# Reading a nanobody's interface with a STAS protein

Our target is the sulfate transporter/antisigma-factor antagonist STAS from Planctomycetaceae.

Target sequence: MIQTSYETEVEADTIVVGFREISRFYCDGLGQELQAELEREEFARCKHILVDCEQLHYANSQFVEVLLRLSRLCEEKEGRFALCCLQDFLQQVFQVTRLESRWPVYASRDAALTELNGS

Starting nanobody, numbered sequentially along the chain: QVQLVESGGGSVQAGGSLRLSCAASGVTSSILFMGWFRQAPGKQREFVAAISGVTGSTYYADSVKGRFTITRDNAKNTMYLQMDSLKPEDTAVYYCNALVILSRGRLYDYWGQGTQVTVSS

This is the structural model for those sequences.
């Protein structure tokens, strides 16, 4: 049985990526796997990526590398990359790494989707 | 560079307590978070608890909340995990972790070698 540590959804022009299992961030290759998933035909028309962090209460250096990879994928499609629902731990990480000034962070998924899809 | 040394593991009966320690050395001013992870045989390594070196805020996995307490002694660069009401399901190798900020804002994880905790029914 194949298990995934993340879920993907399409909402208009945006791919929403939600992570379910923090332990996958200690395994090599998650960024490659997710990029290959998002390059499938069902996502071909989507320009934007939203990372929904509601279920992420801890993350590591590999999580940030995944975000950088997704951001680049959006840039290649001339789309936008954003996050939503940062919990306290990730808010602190973004603050000290200055990532909160690099990518938009929204308080809710609905707020993020309104902004990303309302261009 | 950061080096992490765990201690305090051992065997205990269900319902008992253990206290793990993790001493950090090296460039410890770069540590943002220290934490504990655990790995049972045949399972993935899982998050247990973490404490911020910046704010002192603590974070716990749902499976240990209310039973485990993480603390940090900044003067000694040592983190502790007090484990109470232990269950056989808590049996695992426990790893100390440090999330470190390097130059140019890059993040890196350092790991200890692990300490065995065994809880008998």
């Amino acid at each position: 049985m194949i298990q995934t540590s993340y879920e993907t959804e399409v909402e208009a022009d945006t791919i929403v990526v939600g992570f379910r299992e923090i332990s996958r961030f200690y395994c090599d290759g998650l960024g490659q796997e997710l990029q290959a998933e998002l390059e499938r035909e069902e996502f071909a028309r989507c320009k934007h990526i939203l990372v929904d962090c509601e279920q992420l209460h801890y993350a590591n250096s590999q999580f940030v590398e995944v975000l950088l990879r997704l951001s680049r994928l959006c840039e290649e499609k001339e789309g936008r990359f954003a996050l939503c629902c940062l919990q306290d731990f990730l808010q602190q990480v973004f603050q000290v790494t200055r990532l909160e000034s690099r990518w938009p962070v929204y308080a809710s998924r609905d707020a993020a989707l309104t902004e990303l899809n309302g261009s | 560079q950061v080096q992490l040394v765990e201690s305090g593991g051992g065997s205990v009966q269900a319902g008992g307590s253990l206290r793990l320690s993790c001493a950090a050395s090296g460039v410890t001013s770069s540590i943002l978070f220290m934490g504990w992870f655990r790995q049972a045989p045949g399972k993935q390594r899982e998050f247990v608890a973490a404490i911020s070196g910046v704010t002192g805020s603590t974070y716990y996995a749902d499976s240990v909340k209310g039973r485990f307490t993480i603390t940090r002694d900044n003067a000694k660069n040592t983190m502790y995990l007090q484990m109470d009401s232990l269950k056989p399901e808590d049996t695992a190798v426990y790893y100390c972790n440090a999330l470190v900020i390097l130059s140019r804002g890059r993040l890196y994880d350092y790991w200890g070698q692990g300490t065995q905790v065994t809880v008998s029914s």

Every structure and binding effect we discuss comes from computation rather than measurement.

## 1. L99R and D109G

The variant with L99R and D109G, modelled with the target, is seemingly a weaker binder. In the binder's CDR3, Leu99 rests against the target's Asn60 and Phe89, while Asp109 hydrogen-bonds to its Ser61. The variant finds no reliable pose. A charge beside an aromatic ring could be costly, as could the missing hydrogen bond, but we cannot separate them.

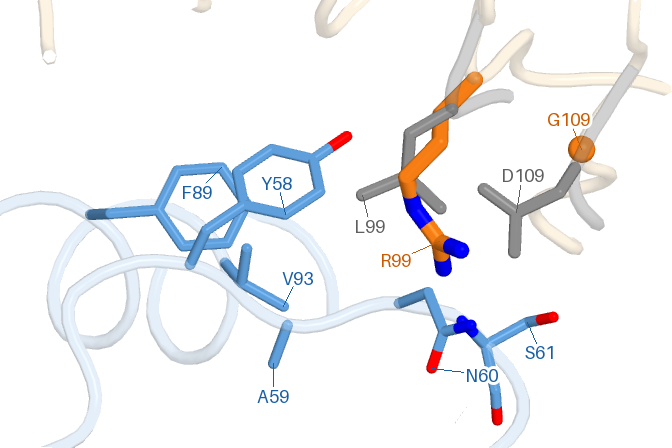
L99R and D109G laid onto the earlier pose near Asn60, Ser61 and Phe89, with old side chains gray, new ones orange and target residues blue. Only one of the repeated predictions is pictured each time, with dashes for its possible hydrogen bonds; some don't hold up in repeat predictions, and the text doesn't count them.

## 2. T55D

For T55D, the predicted call is no real difference. Thr55, in CDR2, only grazes the target's Gln92, whereas aspartate forms a hydrogen bond with it. Perhaps that bond merely replaces one with water. We keep the starting sequence as the working design.

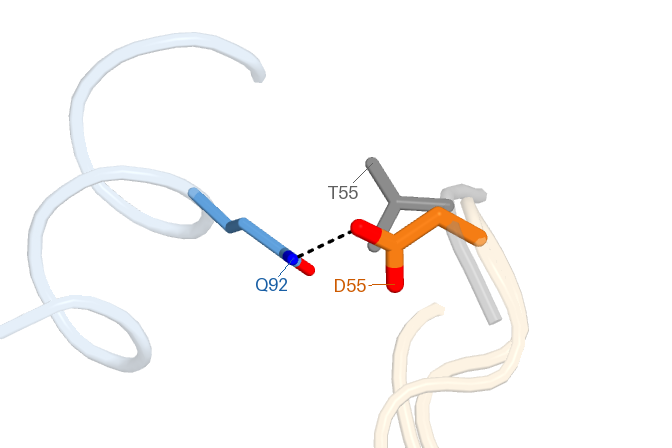
T55D beside the target's Gln92.

## 3. S52Q and D109H

Adding S52Q and D109H should leave binding about the same. CDR2 position 52 gives up its hydrogen bond to the target's Gln92 and just brushes Val96. His109 leaves the target's Ser61 to lie along Tyr58, Ala59 and Asn60, bonding to the Ala59 backbone. The whole pose shifts, and gains and losses may cancel. Neither mutation stays.

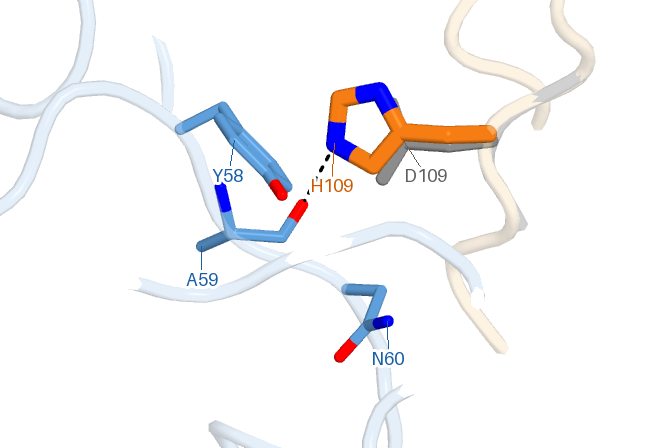
D109H near the target's Tyr58, Ala59 and Asn60, with the old binder laid onto the new pose.

## 4. L32F and V54N

Should the binder carry L32F and V54N, its affinity is predicted to fall. Leu32, in CDR1, touches the target's Val96, and Val54, in CDR2, touches its Gln92. With a bulkier ring at one site and a polar amide at the other, the model cannot settle on a placement. Either could be responsible.

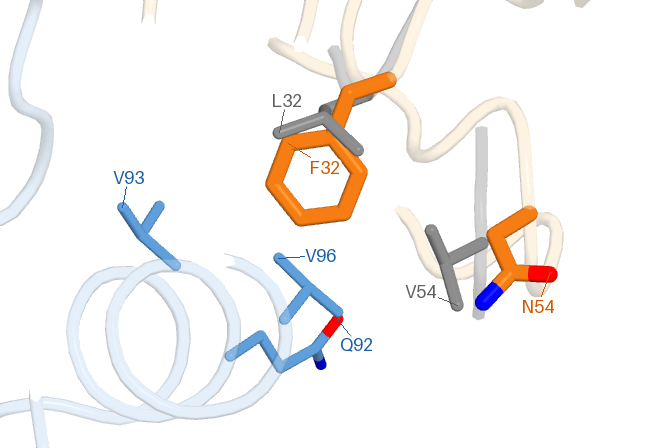
L32F and V54N near the target's Gln92, Val93 and Val96.

## 5. Y108F

The Y108F variant is, in the model, seemingly no different as a binder. Either ring at this CDR3 position only skims the target's Ser61, so the hydroxyl probably matters little. A new hydrogen bond from the binder's Tyr59 to the target's Gln92 brings no evident benefit.

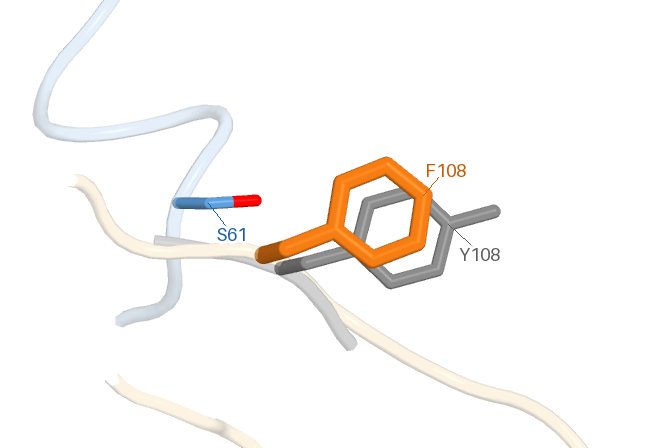
Y108F beside the target's Ser61.

## 6. I101L

For I101L, the computed call is worse. Ile101, in CDR3, fits against Val96 and Thr97 on a target helix, and with leucine no dependable pose emerges. The two side chains are equal in size and branch at different points, which suggests that shape matters here.

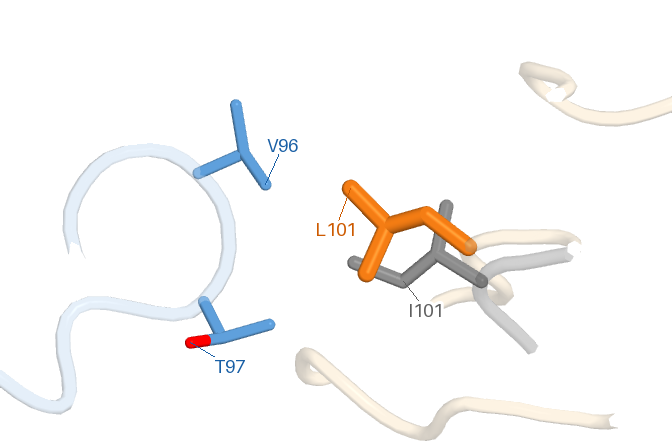
I101L near the target's Val96 and Thr97.

## 7. L107I

Adding L107I is expected to make binding no different. Leu107, in CDR3, spans the target's Ser61 and Thr97. Isoleucine keeps Ser61 and exchanges Thr97 for Val64, so this site seems to accept either branching pattern. The working design keeps leucine.

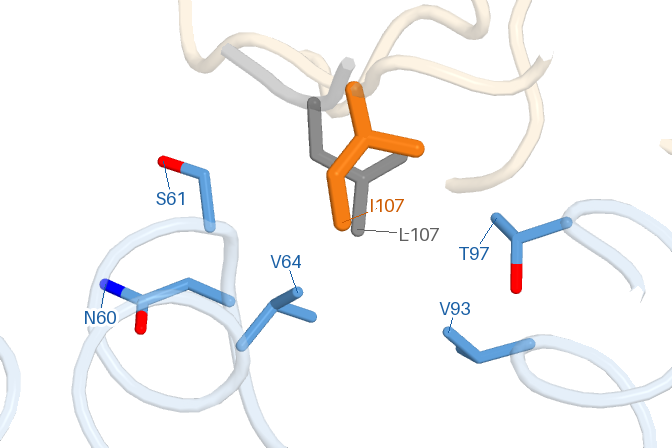
L107I among the target's Ser61, Val64 and Thr97.

## 8. L32Y and F33N

Should the binder carry L32Y and F33N, its predicted affinity holds steady. Tyr32 meets the target's Val96, as leucine does. Next door in CDR1, Phe33 contacts the target's Phe89 and Gln92, whereas asparagine contacts Tyr58 and Phe89. So a ring can fit at position 32, at least beside a smaller neighbor. We keep neither mutation.

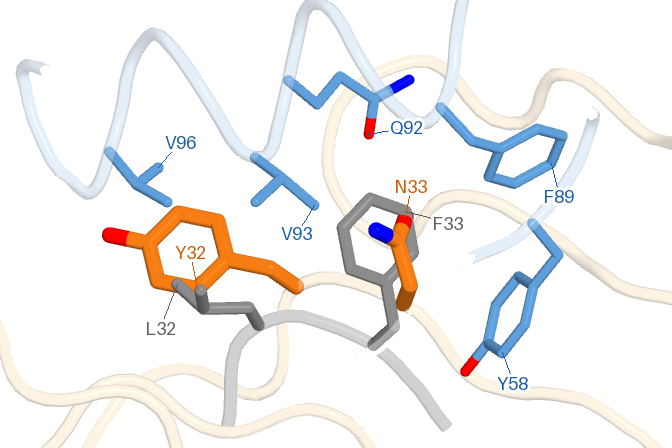
L32Y and F33N near the target's Tyr58, Phe89, Gln92 and Val96.

## 9. F33A and G105L

Modelled in complex, the variant with F33A and G105L is seemingly a stronger binder. Ala33 retains the target's Phe89 and trades Gln92 for Tyr58. In CDR3, Gly105 hardly reaches the target's Thr97, but Leu105 makes a backbone-to-backbone hydrogen bond with it and leans on the target's Leu99 and Arg102.

Elsewhere, the binder's Arg104 meets the target's Arg98, and the binder's Asn97 loses its hydrogen bond to the target's Tyr58. We cannot apportion the credit, and both mutations enter the working design.

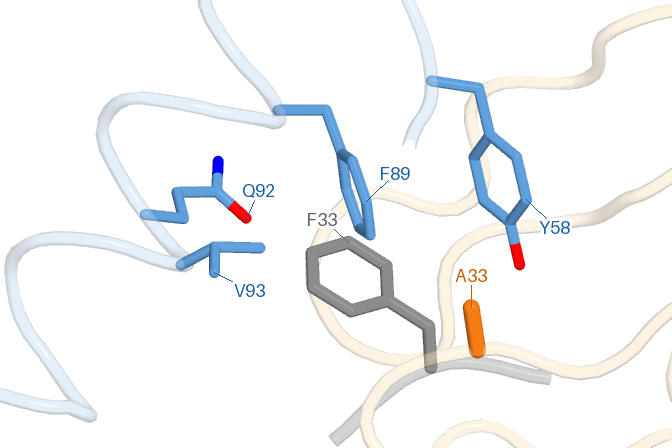
F33A near the target's Tyr58, Phe89, Gln92 and Val93.

## 10. R104N

For R104N, the predicted call is better. Arg104, in CDR3, lies against the target's Arg98, while asparagine makes no lasting contact. The binder's Leu105 also loses its backbone bond and its contact with the target's Leu99. Lost contacts hardly explain a gain, but relief of repulsion between two positive charges might. We carry Asn104 forward.

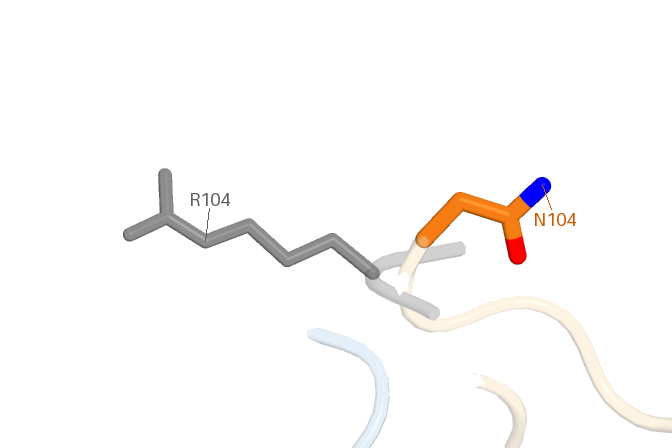
R104N, with the old binder laid onto the new pose and no target residue close enough to draw.

## 11. L32P and Y108P

Adding L32P and Y108P is expected to make binding far weaker. Pro32 gives up the target's Val96 and only brushes Phe89, and Pro108 loses the tyrosine's faint touch on its Ser61. Proline restricts the backbone and removes an amide hydrogen, so either loop could be distorted.

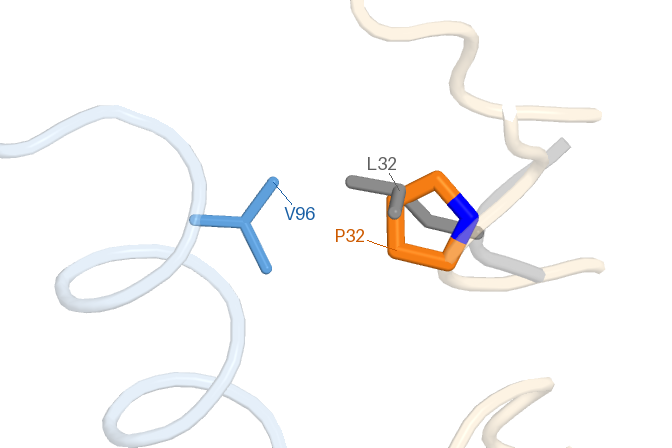
L32P near the target's Val96.

## 12. L105G

Should the binder carry L105G, its affinity is computed to stay about level. Leu105 now rests on the target's Arg98, while the restored glycine scarcely touches Thr97. Leucine therefore looks dispensable in this background. That hints at Ala33 as the source of the paired gain, although Asn104 has since changed the context. The working design retains Leu105.

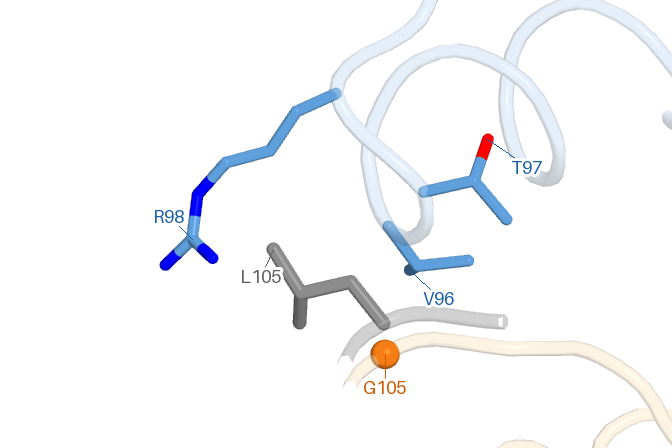
L105G near the target's Val96, Thr97 and Arg98.

## 13. L107S

The modelled L107S variant is seemingly a much weaker binder. Leucine bridges the target's Ser61 and Thr97, and serine leaves no trustworthy pose. A small polar side chain probably cannot fill the space between those helices.

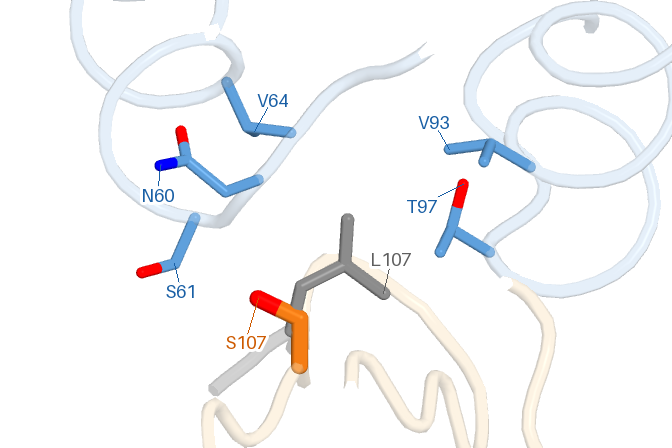
L107S among the target's Ser61, Val64, Val93 and Thr97.

## 14. L99W and I101Y

For L99W with I101Y, the computed call is worse. The binder's Trp99 keeps the target's Asn60 and Phe89 and adds Ala59, Ser61 and Val93. Tyr101 holds the target's Thr97 but loses Val96, and the binder's Leu107 slips off Thr97. Notice that wider contact need not mean better fit: one or both rings may crowd the interface.

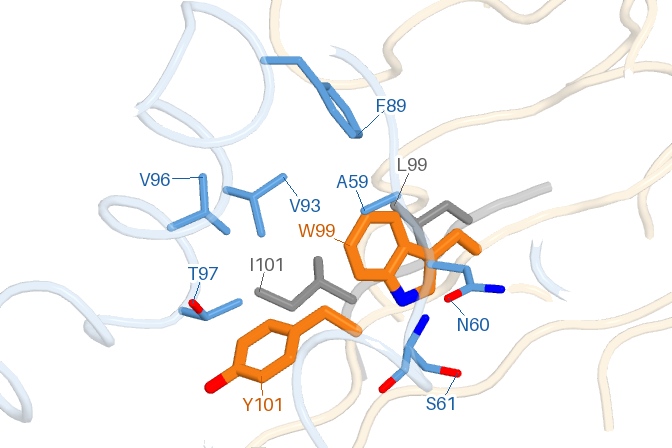
L99W and I101Y near the target's Asn60, Phe89, Val93, Val96 and Thr97.

## 15. L107D

Adding L107D should, by prediction, weaken binding sharply. Asp107 stays against the target's Ser61 and gains a hydrogen bond to it involving backbone, but loses Thr97. That bond probably cannot repay the cost of placing a charge where leucine sits.

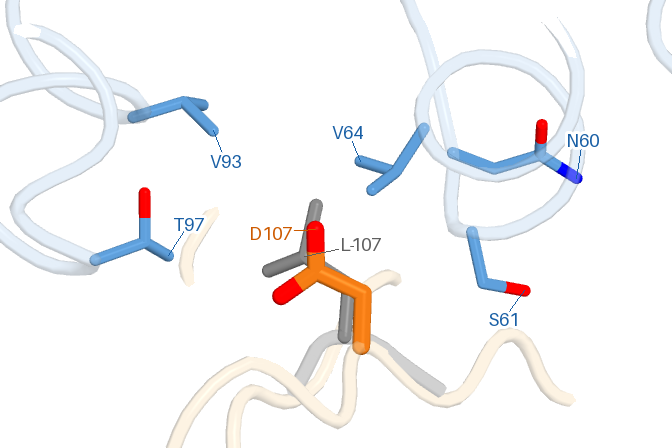
L107D among the target's Asn60, Ser61, Val93 and Thr97.

## 16. L107Q

Should the binder carry L107Q, its affinity is predicted to drop steeply. Glutamine keeps the target's Thr97 and loses Ser61. It is uncharged and close to leucine in size, so polarity itself looks like a problem here.

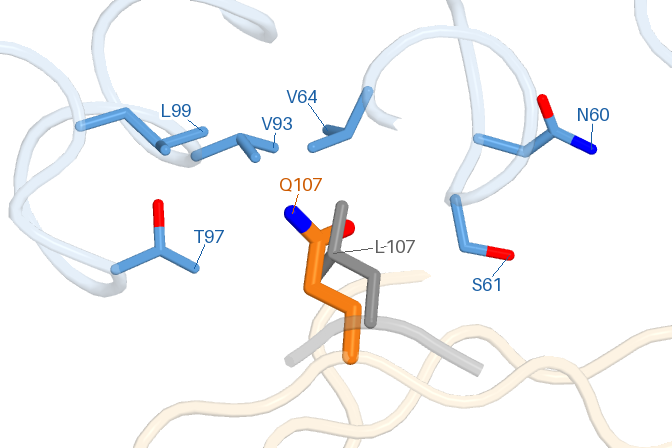
L107Q among the target's Ser61, Val64, Val93 and Thr97.

## 17. D109H

The D109H variant, modelled with the target, is seemingly a far weaker binder. Asp109 hydrogen-bonds to both the side chain and the backbone of the target's Ser61, and histidine yields no convincing pose. Recall that this mutation appears tolerated alongside S52Q in the starting design, where the pose shifts. Its effect seems to depend on the rest of the binder.

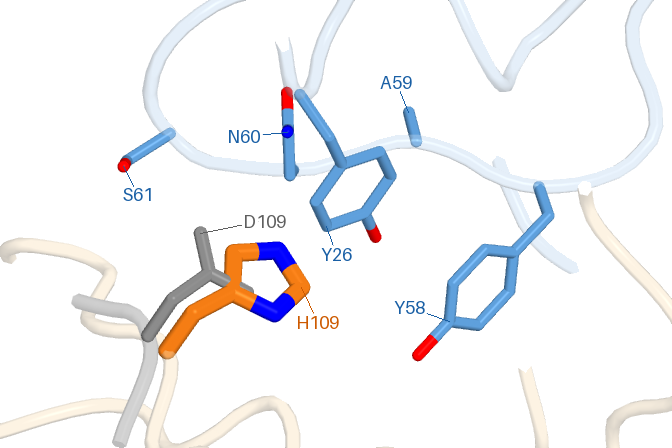
D109H near the target's Tyr58, Ala59, Asn60 and Ser61.

## 18. L107F

For L107F, the predicted call is far worse. Phenylalanine keeps the target's Ser61 and Thr97 and adds Val64. Elsewhere some contacts form, but the binder's Gln44, Tyr59 and Leu99 lose the target's Cys27, His57 and Phe89, respectively. The ring may be too bulky, unsettling the wider interface.

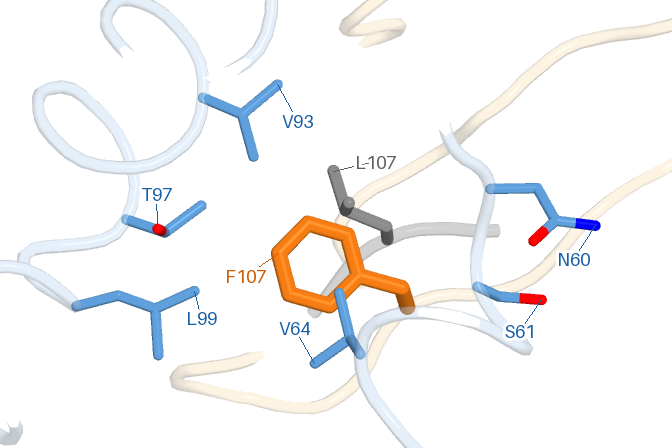
L107F among the target's Ser61, Val64, Val93 and Thr97.

## 19. V54R

Adding V54R is expected to make binding tighter. Arginine, like valine, lies against the target's Gln92, and its long, polar-tipped chain may suit that neighbor. The binder's Leu32 gains the target's Phe89, while its Phe47 loses Tyr58 and its Asp109 loses a hydrogen bond to Ser61. These contacts do not clearly explain the gain. Arg54 joins the working design.

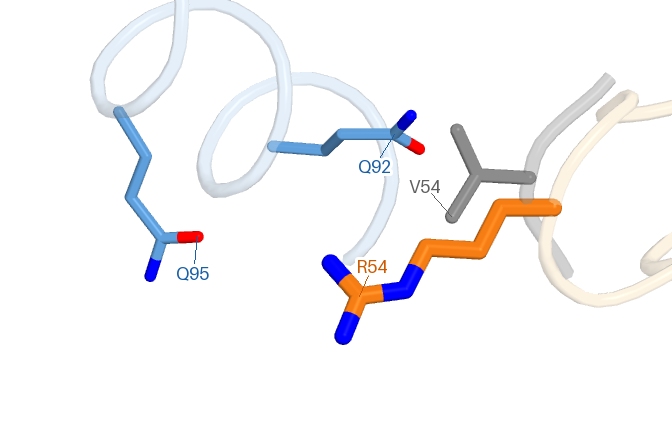
V54R near the target's Gln92 and Gln95.

## What this target wants

Our best design carries F33A, V54R, R104N and G105L. It is predicted to bind far better than the starting nanobody, with moderate confidence in the modelled interface.

Final sequence: QVQLVESGGGSVQAGGSLRLSCAASGVTSSILAMGWFRQAPGKQREFVAAISGRTGSTYYADSVKGRFTITRDNAKNTMYLQMDSLKPEDTAVYYCNALVILSNLRLYDYWGQGTQVTVSS

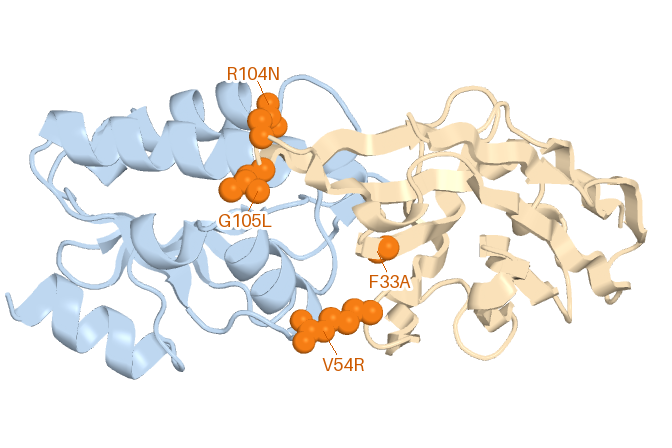
The whole final complex, with the target pale blue, the binder pale orange and side chains that differ from the start as orange spheres.

The predictions favor aliphatic side chains of the right shape in CDR3. Position 107, against the target's Ser61, Val93 and Thr97, suits leucine and appears to accept isoleucine. Position 101 prefers isoleucine against the target's Val96. Leucine at 99, on the target's Asn60 and Phe89, is the safest choice, though its replacements come only in pairs. Aspartate is favored at 109, where it finally hydrogen-bonds to the target's Asn60.

Around this core, the predictions favor neutral asparagine over arginine at 104, arginine at 54 beside the target's Gln92 and, more tentatively, alanine at 33 against its Tyr58 and Phe89. The binder's Leu32 and Tyr59 also cover Phe89. Framework residues Phe37 and Trp111 meet the target's Tyr26, and Phe47 meets its Ile22, though no variant changes them. Positions 55 and 105 look more forgiving.

The predictions argue against polar, charged or aromatic residues at 107, leucine at 101, histidine alone at 109, paired large rings at 99 and 101, and paired prolines at 32 and 108. On this target, they favor a well-matched shape over simply adding contacts.